The target was small ribosomal subunit protein bS20 from an Alphaproteobacteria bacterium: MANLLQSKKRIRANARRAEVNKSRKSRIRTFVKNVELALESGNAEEASAALKAAQPELMRGVTKGVMHKKTASRKVSRLAKRVKALSA

The starting binder was this nanobody, numbered sequentially rather than by an antibody scheme: EVQLVESGGGLVQAGGSLRLSCAASGFTISGSFMYWYRQAPGKEREWVAAINSGGNTFYADSVKGRFTISRDNSKNTVYLQMNSLKPEDTAVYYCNVYIRPGGGPLEGYWGQGTQVTVSS

Backbone model:
């Protein structure tokens, strides 16, 4: 009895955590998409602004455990190189 | 001087609607990527909506279908129409932009915020 109730409580908690994490990942993809759209349009100022806004969202994903630190760092670095190339 | 001033917050019943305004000065919003964020007491500031220079709009999952971001370039103002409000939407709402005033460094600007309180 007690082990079943504790297991059901843990299952519900894990499901809630998974939904929050899904929402956090979706937000990160949106911010990255904004940078990519600005790069595709050739708008260097918008791309710089979009990247500036995306960096803290990516770092929040690392802090909340939904993104690995190295993955976030590589993504920021690759986007920054593309933004810089557009400004050149 | 670049300034953002939010207004339109207030107390509203669940299921109700509010329209927030973010009046900008010192730059032209038509070429800017504008954001709305919110912060509930004791929680991290979270992104809500964005509109880019091309008019594309983006929303957090928690507000999709209920909130609409728009802008009026003649008034240099960004709006957030909030429909079907829920108590969990209670927060201070901030607008935000990153720009280079006078061609200088890229800087982030925030308004002082407007309180939205949704009662059950």
């Amino acid at each position: 009895m007690a082990n079943l109730l504790q297991s059901k409580k843990r299952i519900r908690a894990n499901a809630r955590r998974a939904e929050v994490n899904k929402s956090r990942k979706s937000r990160i993809r949106t911010f990255v998409k904004n940078v990519e759209l600005a790069l595709e349009s050739g708008n260097a100022e918008e791309a710089s602004a979009a990247l500036k806004a995306a960096q803290p969202e990516l770092m929040r994903g690392v802090t909340k455990g939904v993104m690995h630190k190295k993955t976030a760092s590589r993504k920021v670095s690759r986007l920054a190189k593309r933004v810089k190339a557009l400004s050149a | 001087e670049v300034q953002l001033v939010e207004s339109g917050g207030g107390l509203v019943q669940a299921g109700g609607s509010l329209r927030l305004s973010c009046a900008a000065s010192g730059f032209t919003i038509s070429g800017s990527f504008m954001y709305w964020y919110r912060q509930a007491p004791g929680k991290e500031r979270e992104w809500v909506a964005a509109i880019n220079s091309g008019g594309n709009t983006f929303y957090a999952d928690s507000v999709k279908g209920r909130f609409t971001i728009s802008r009026d370039n003649s008034k240099n103002t960004v709006y957030l129409q909030m429909n079907s409000l829920k108590p969990e939407d209670t927060a201070v709402y901030y607008c935000n932009v990153y720009i280079r005033p006078g061609g200088g460094p890229l800087e982030g600007y925030w308004g002082q915020g407007t309180q939205v309180t949704v009662s059950s």

The site was a largely helical surface, with target F31, L37, A49, A50 and A53 offering nonpolar contacts, E45 and E46 negative charge, and R27, K52, R60 and K64 positive charge. All structures and binding changes here were computed, not measured in a lab.

## Candidate 1

Modelling suggested that G to R at position 31, Y to W at 98 and P to V at 101 left recognition about the same. In CDR3, W98 kept tyrosine's contacts with target A49 and K52 but lost A53. Positions 31 and 101 had no stable contacts before or after.

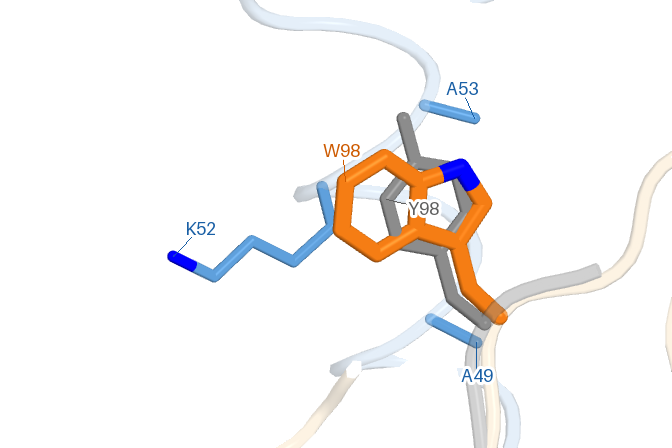
Y (gray) to W (orange) at position 98, with target A49, K52 and A53 (blue). Each close-up shows one of several predicted models, with close polar atoms joined by dashes; the text counts only contacts that most of the models share.

## Candidate 2

F to L at position 33, N to D at 52 and S to F at 53 yielded a far looser predicted binder. F33 had packed against target N34, E46 and A50, while N52 grazed that glutamate and S53 hydrogen-bonded to it. No reliable pose emerged, but losing the hydroxyl or placing acid beside acid could have hurt.

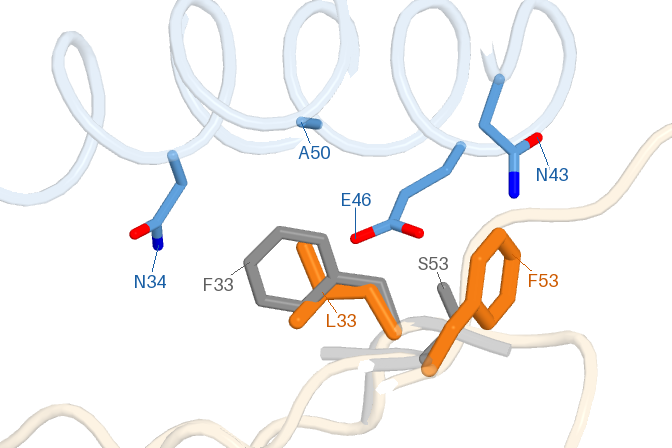
F to L at position 33 and S to F at 53, overlaid on the earlier pose, with target N34, E46 and A50.

## Candidate 3

With Y to K at position 35, binding was predicted to be severely compromised. Y35 had rested against target F31 and A53, and the variant could not be placed confidently. Burying a charge on that nonpolar patch was probably costly.

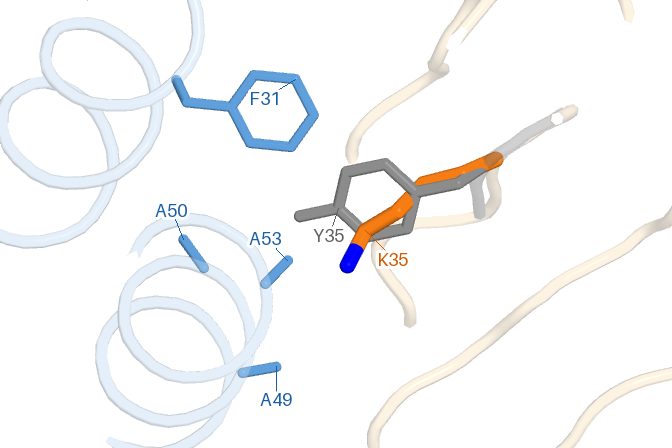
Y to K at position 35, overlaid on the earlier pose, with target F31 and A53.

## Candidate 4

S to D at position 53, F to Y at 58 and Y to T at 98 were flagged for a large predicted affinity loss. The pose became uncertain. Aspartate may have repelled target E46, and threonine was perhaps too short to cover target A49, K52 and A53; the added hydroxyl at 58 could not be judged separately.

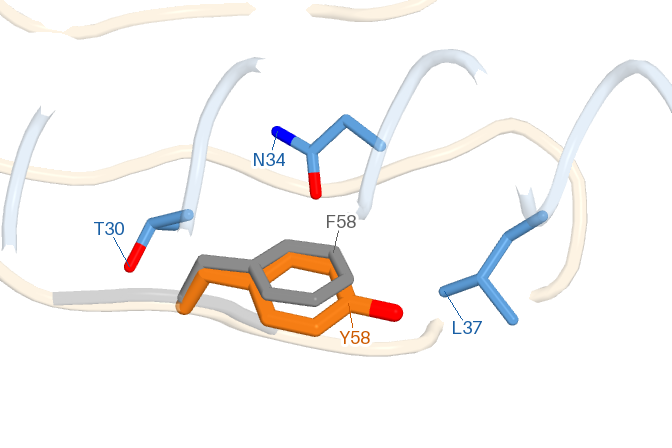
F to Y at position 58, overlaid on the earlier pose, with target T30, N34 and L37.

## Candidate 5

Carrying only G to R at position 31, the nanobody was predicted to bind like the incumbent, still the starting design. Neither residue engaged the target steadily. A salt bridge from binder E46 to target R27 disappeared at no evident cost.

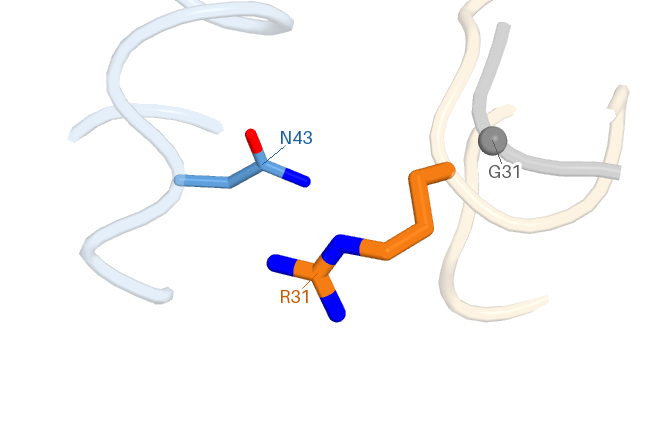
G to R at position 31, with target N43.

## Candidate 6

With L to Y at position 106, the target was expected to be held far more weakly. L106 had nestled against target S48, A49 and K52. Tyrosine gave no dependable pose, perhaps because its larger, rigid ring did not fit against that helix.

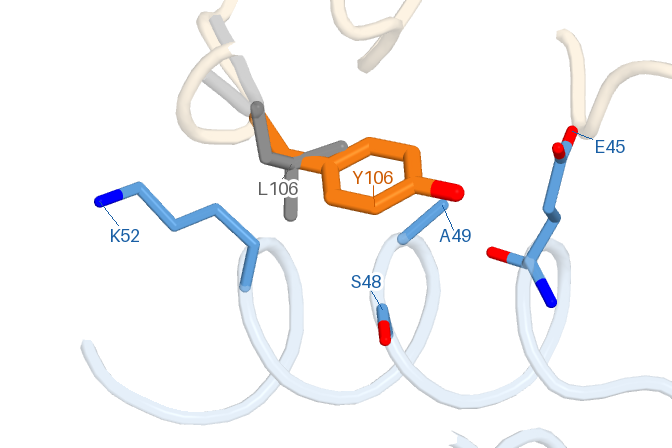
L to Y at position 106, with target S48, A49 and K52.

## Candidate 7

Modelling suggested that S to Y at position 32, F to Q at 58 and G to S at 108 hardly affected recognition. Y32 gained packing on target E45, while Q58 kept target T30 but lost N34 and L37. Position 108 formed no lasting contact, and binder E46 lost its bridge to target R27. Gains and losses may have cancelled.

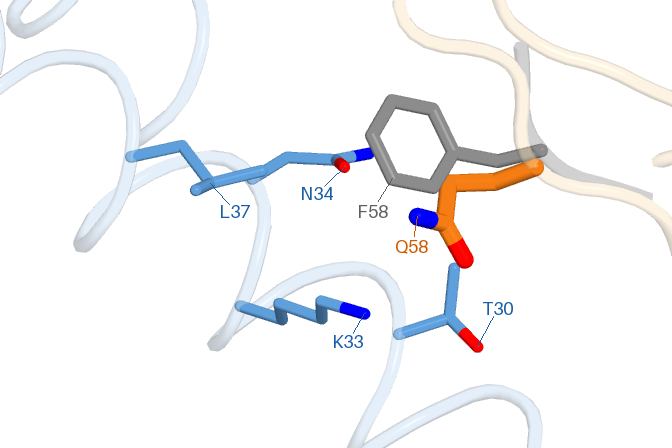
F to Q at position 58, with target T30, N34 and L37.

## Candidate 8

F to G at position 58 yielded a much looser predicted binder, with no trustworthy pose. Since glutamine had been tolerated, the ring's contacts with target N34 and L37 seemed dispensable. Glycine may instead have sacrificed packing on target T30 or made the backbone too flexible.

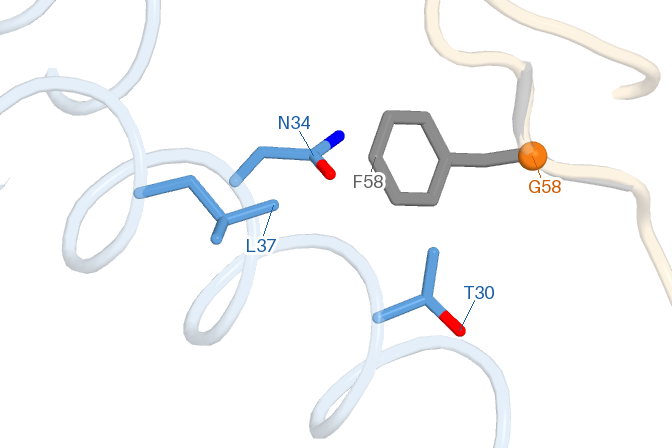
F to G at position 58, overlaid on the earlier pose, with target T30, N34 and L37.

## Candidate 9

With G to R at position 31, S to Y at 32 and F to Q at 58, predicted binding improved, and this became the incumbent. Unlike serine, Y32 packed against and hydrogen-bonded to target E45, which binder R100 released. R31 brushed target N43 and E46, and Q58 again kept only target T30. The hydrogen bond, absent in candidate 7, may have helped, though no substitution could be credited alone.

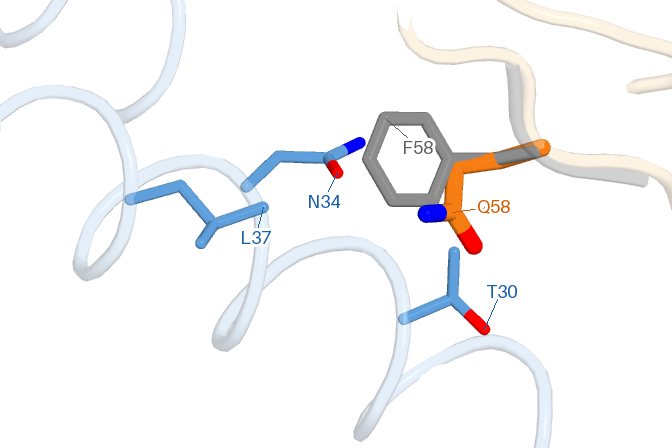
F to Q at position 58, with target T30, N34 and L37.

## Candidate 10

Y to W at position 98, I to A at 99 and G to S at 108 were flagged for a predicted affinity gain and carried forward. W98 covered target A49, K52 and A53, as tyrosine had, and binder R100 regained its packing and salt bridge with target E45. Positions 99 and 108 had no stable contacts either way, so the trio may have adjusted how CDR3 sat.

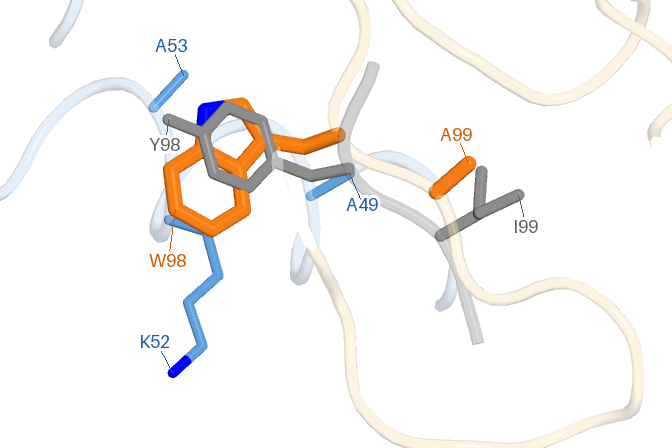
Y to W at position 98 and I to A at 99, with target A49, K52 and A53.

## Candidate 11

Carrying N to S at position 52, S to T at 53 and R to E at 100, the nanobody was predicted to bind far worse than the incumbent, and its placement was uncertain. Reversing the charge that paired with target E45 was an obvious suspect, though disturbing S53's hydrogen bonds to target N43 and E46 could also have mattered.

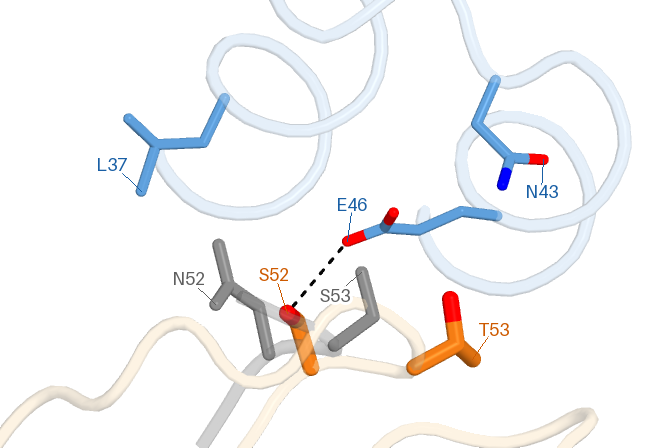
N to S at position 52 and S to T at 53, with target L37, N43 and E46.

## Candidate 12

With I to F at position 29, the target was expected to be held more tightly, and the substitution was kept. Neither side chain at this CDR1 position contacted the target consistently, so the contacts did not explain the gain.

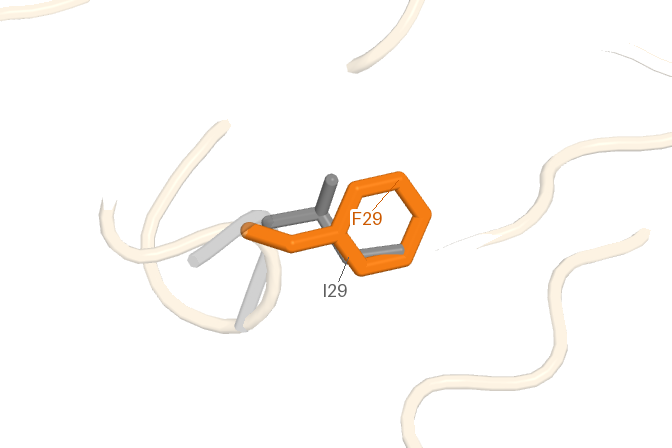
I to F at position 29, with no target residue near enough to draw.

## Candidate 13

Modelling suggested that Y to K at position 32, Y to W at 35 and L to R at 106 greatly hindered recognition. No credible pose remained. Three packing points had changed together: Y32 on target E45 and A49, Y35 on target F31 and A53, and L106 beside target K52, which might have repelled arginine.

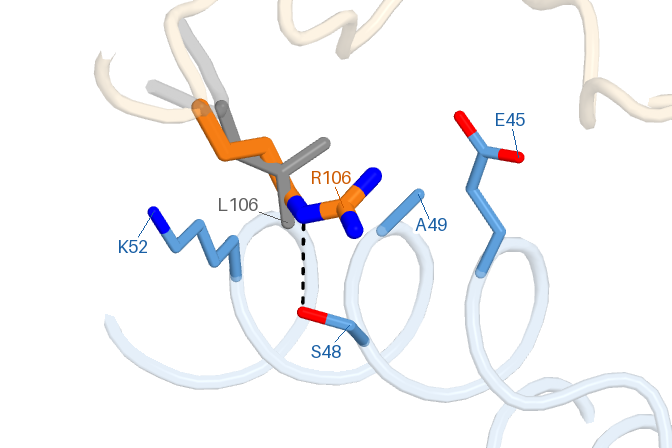
L to R at position 106, with target S48, A49 and K52.

## Candidate 14

Y to K at position 32, W to M at 98 and L to M at 106 yielded a far looser predicted binder without a settled pose. All three original residues had touched target A49, and flexible replacements may have enclosed that small side chain poorly.

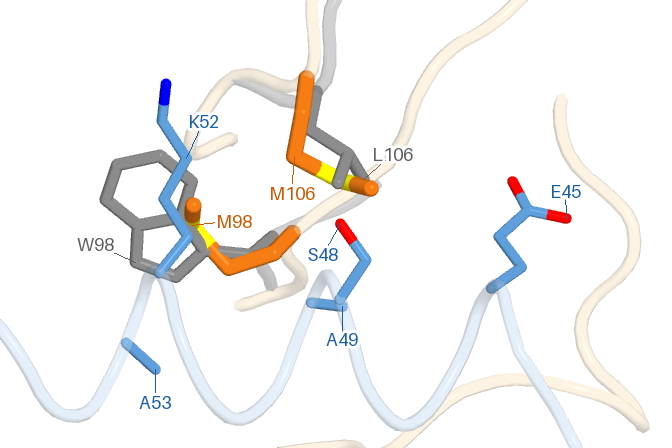
W to M at position 98 and L to M at 106, with target S48, A49, K52 and A53.

## Candidate 15

With Y to S at position 35, N to V at 52 and S to G at 53, predicted binding was badly compromised. S35 lost target F31 and A53, G53 kept only the backbone hydrogen bond to target E46, and binder E44 lost its bridge to target K64. New contacts, including V52 on target L37, apparently could not compensate.

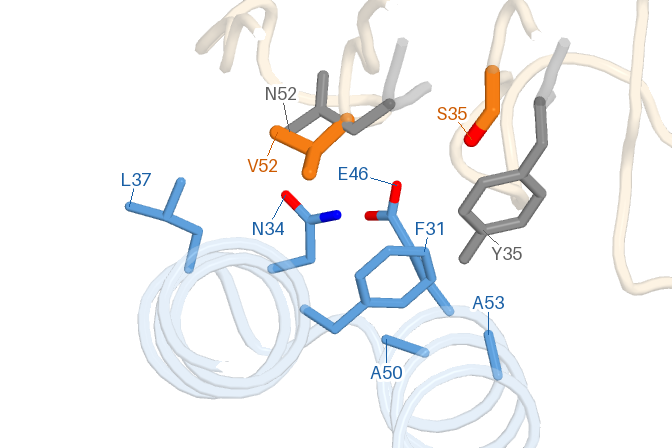
Y to S at position 35 and N to V at 52, with target F31, L37, E46 and A53.

## Candidate 16

Y to M at position 35, W to Y at 98 and R to H at 100 were flagged as roughly neutral for predicted affinity, so the incumbent stayed. M35 retained target F31 but not A53, and Y98 matched tryptophan's contacts. H100 lost the salt bridge to target E45, but binder R31 formed one, possibly compensating.

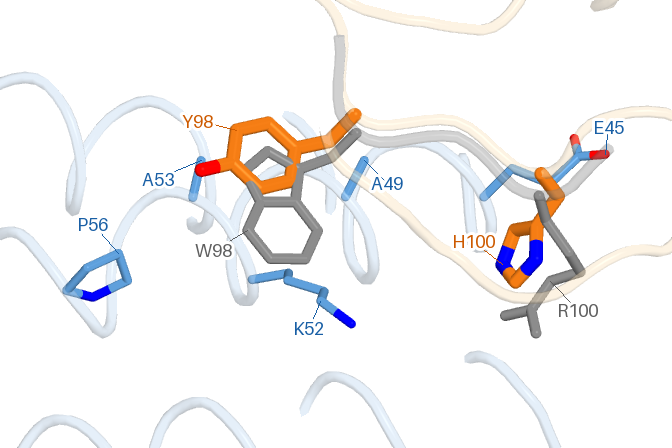
W to Y at position 98 and R to H at 100, with target E45, A49, K52 and A53.

## Candidate 17

Carrying Y to R at position 32, N to F at 52 and W to Y at 98, the nanobody was predicted to bind far worse than the incumbent. R32 traded a hydrogen bond for a salt bridge with target E45 and lost target A49. F52 gained packing on target N34, L37 and E46, and Y98 kept tryptophan's partners. These contacts did not readily explain so large a drop.

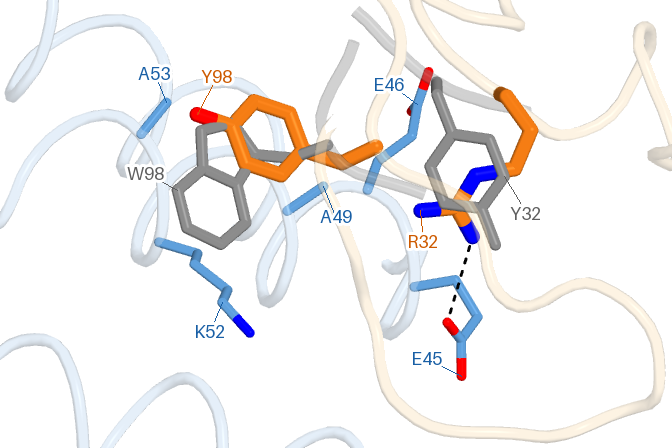
Y to R at position 32 and W to Y at 98, with target E45, A49, K52 and A53.

## What the predictions favored

Candidate 12 was best overall, with far better predicted binding than the start and a moderately confident interface. It carried F29, R31, Y32, Q58, W98, A99 and S108: EVQLVESGGGLVQAGGSLRLSCAASGFTFSRYFMYWYRQAPGKEREWVAAINSGGNTQYADSVKGRFTISRDNSKNTVYLQMNSLKPEDTAVYYCNVWARPGGGPLESYWGQGTQVTVSS

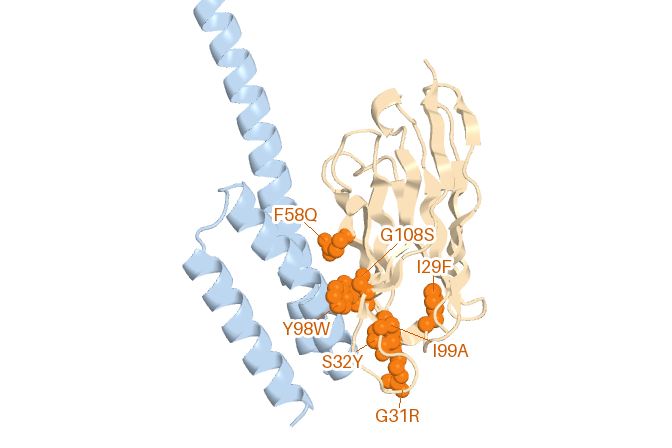
The final complex, with the target pale blue, the binder pale orange and changed side chains as orange spheres.

The predictions favored a nonpolar core: binder F33 on target A50, tyrosine or possibly methionine at 35 alongside framework W47 on target F31, and an aromatic at 98 with leucine at 106 over target A49 and K52. At the acidic edge, they favored Y32 and an arginine facing target E45, with S53 hydrogen-bonding to target E46. Position 58 accepted phenylalanine or glutamine against target T30, and phenylalanine helped at 29 without steady contact.

The clearest things to avoid were lysine at 35, glycine at 58 and tyrosine at 106, each tested alone. Acids facing target E45 or E46, basic residues at 32 and nonaromatic residues at 98 also looked unfavorable, but appeared only alongside other substitutions.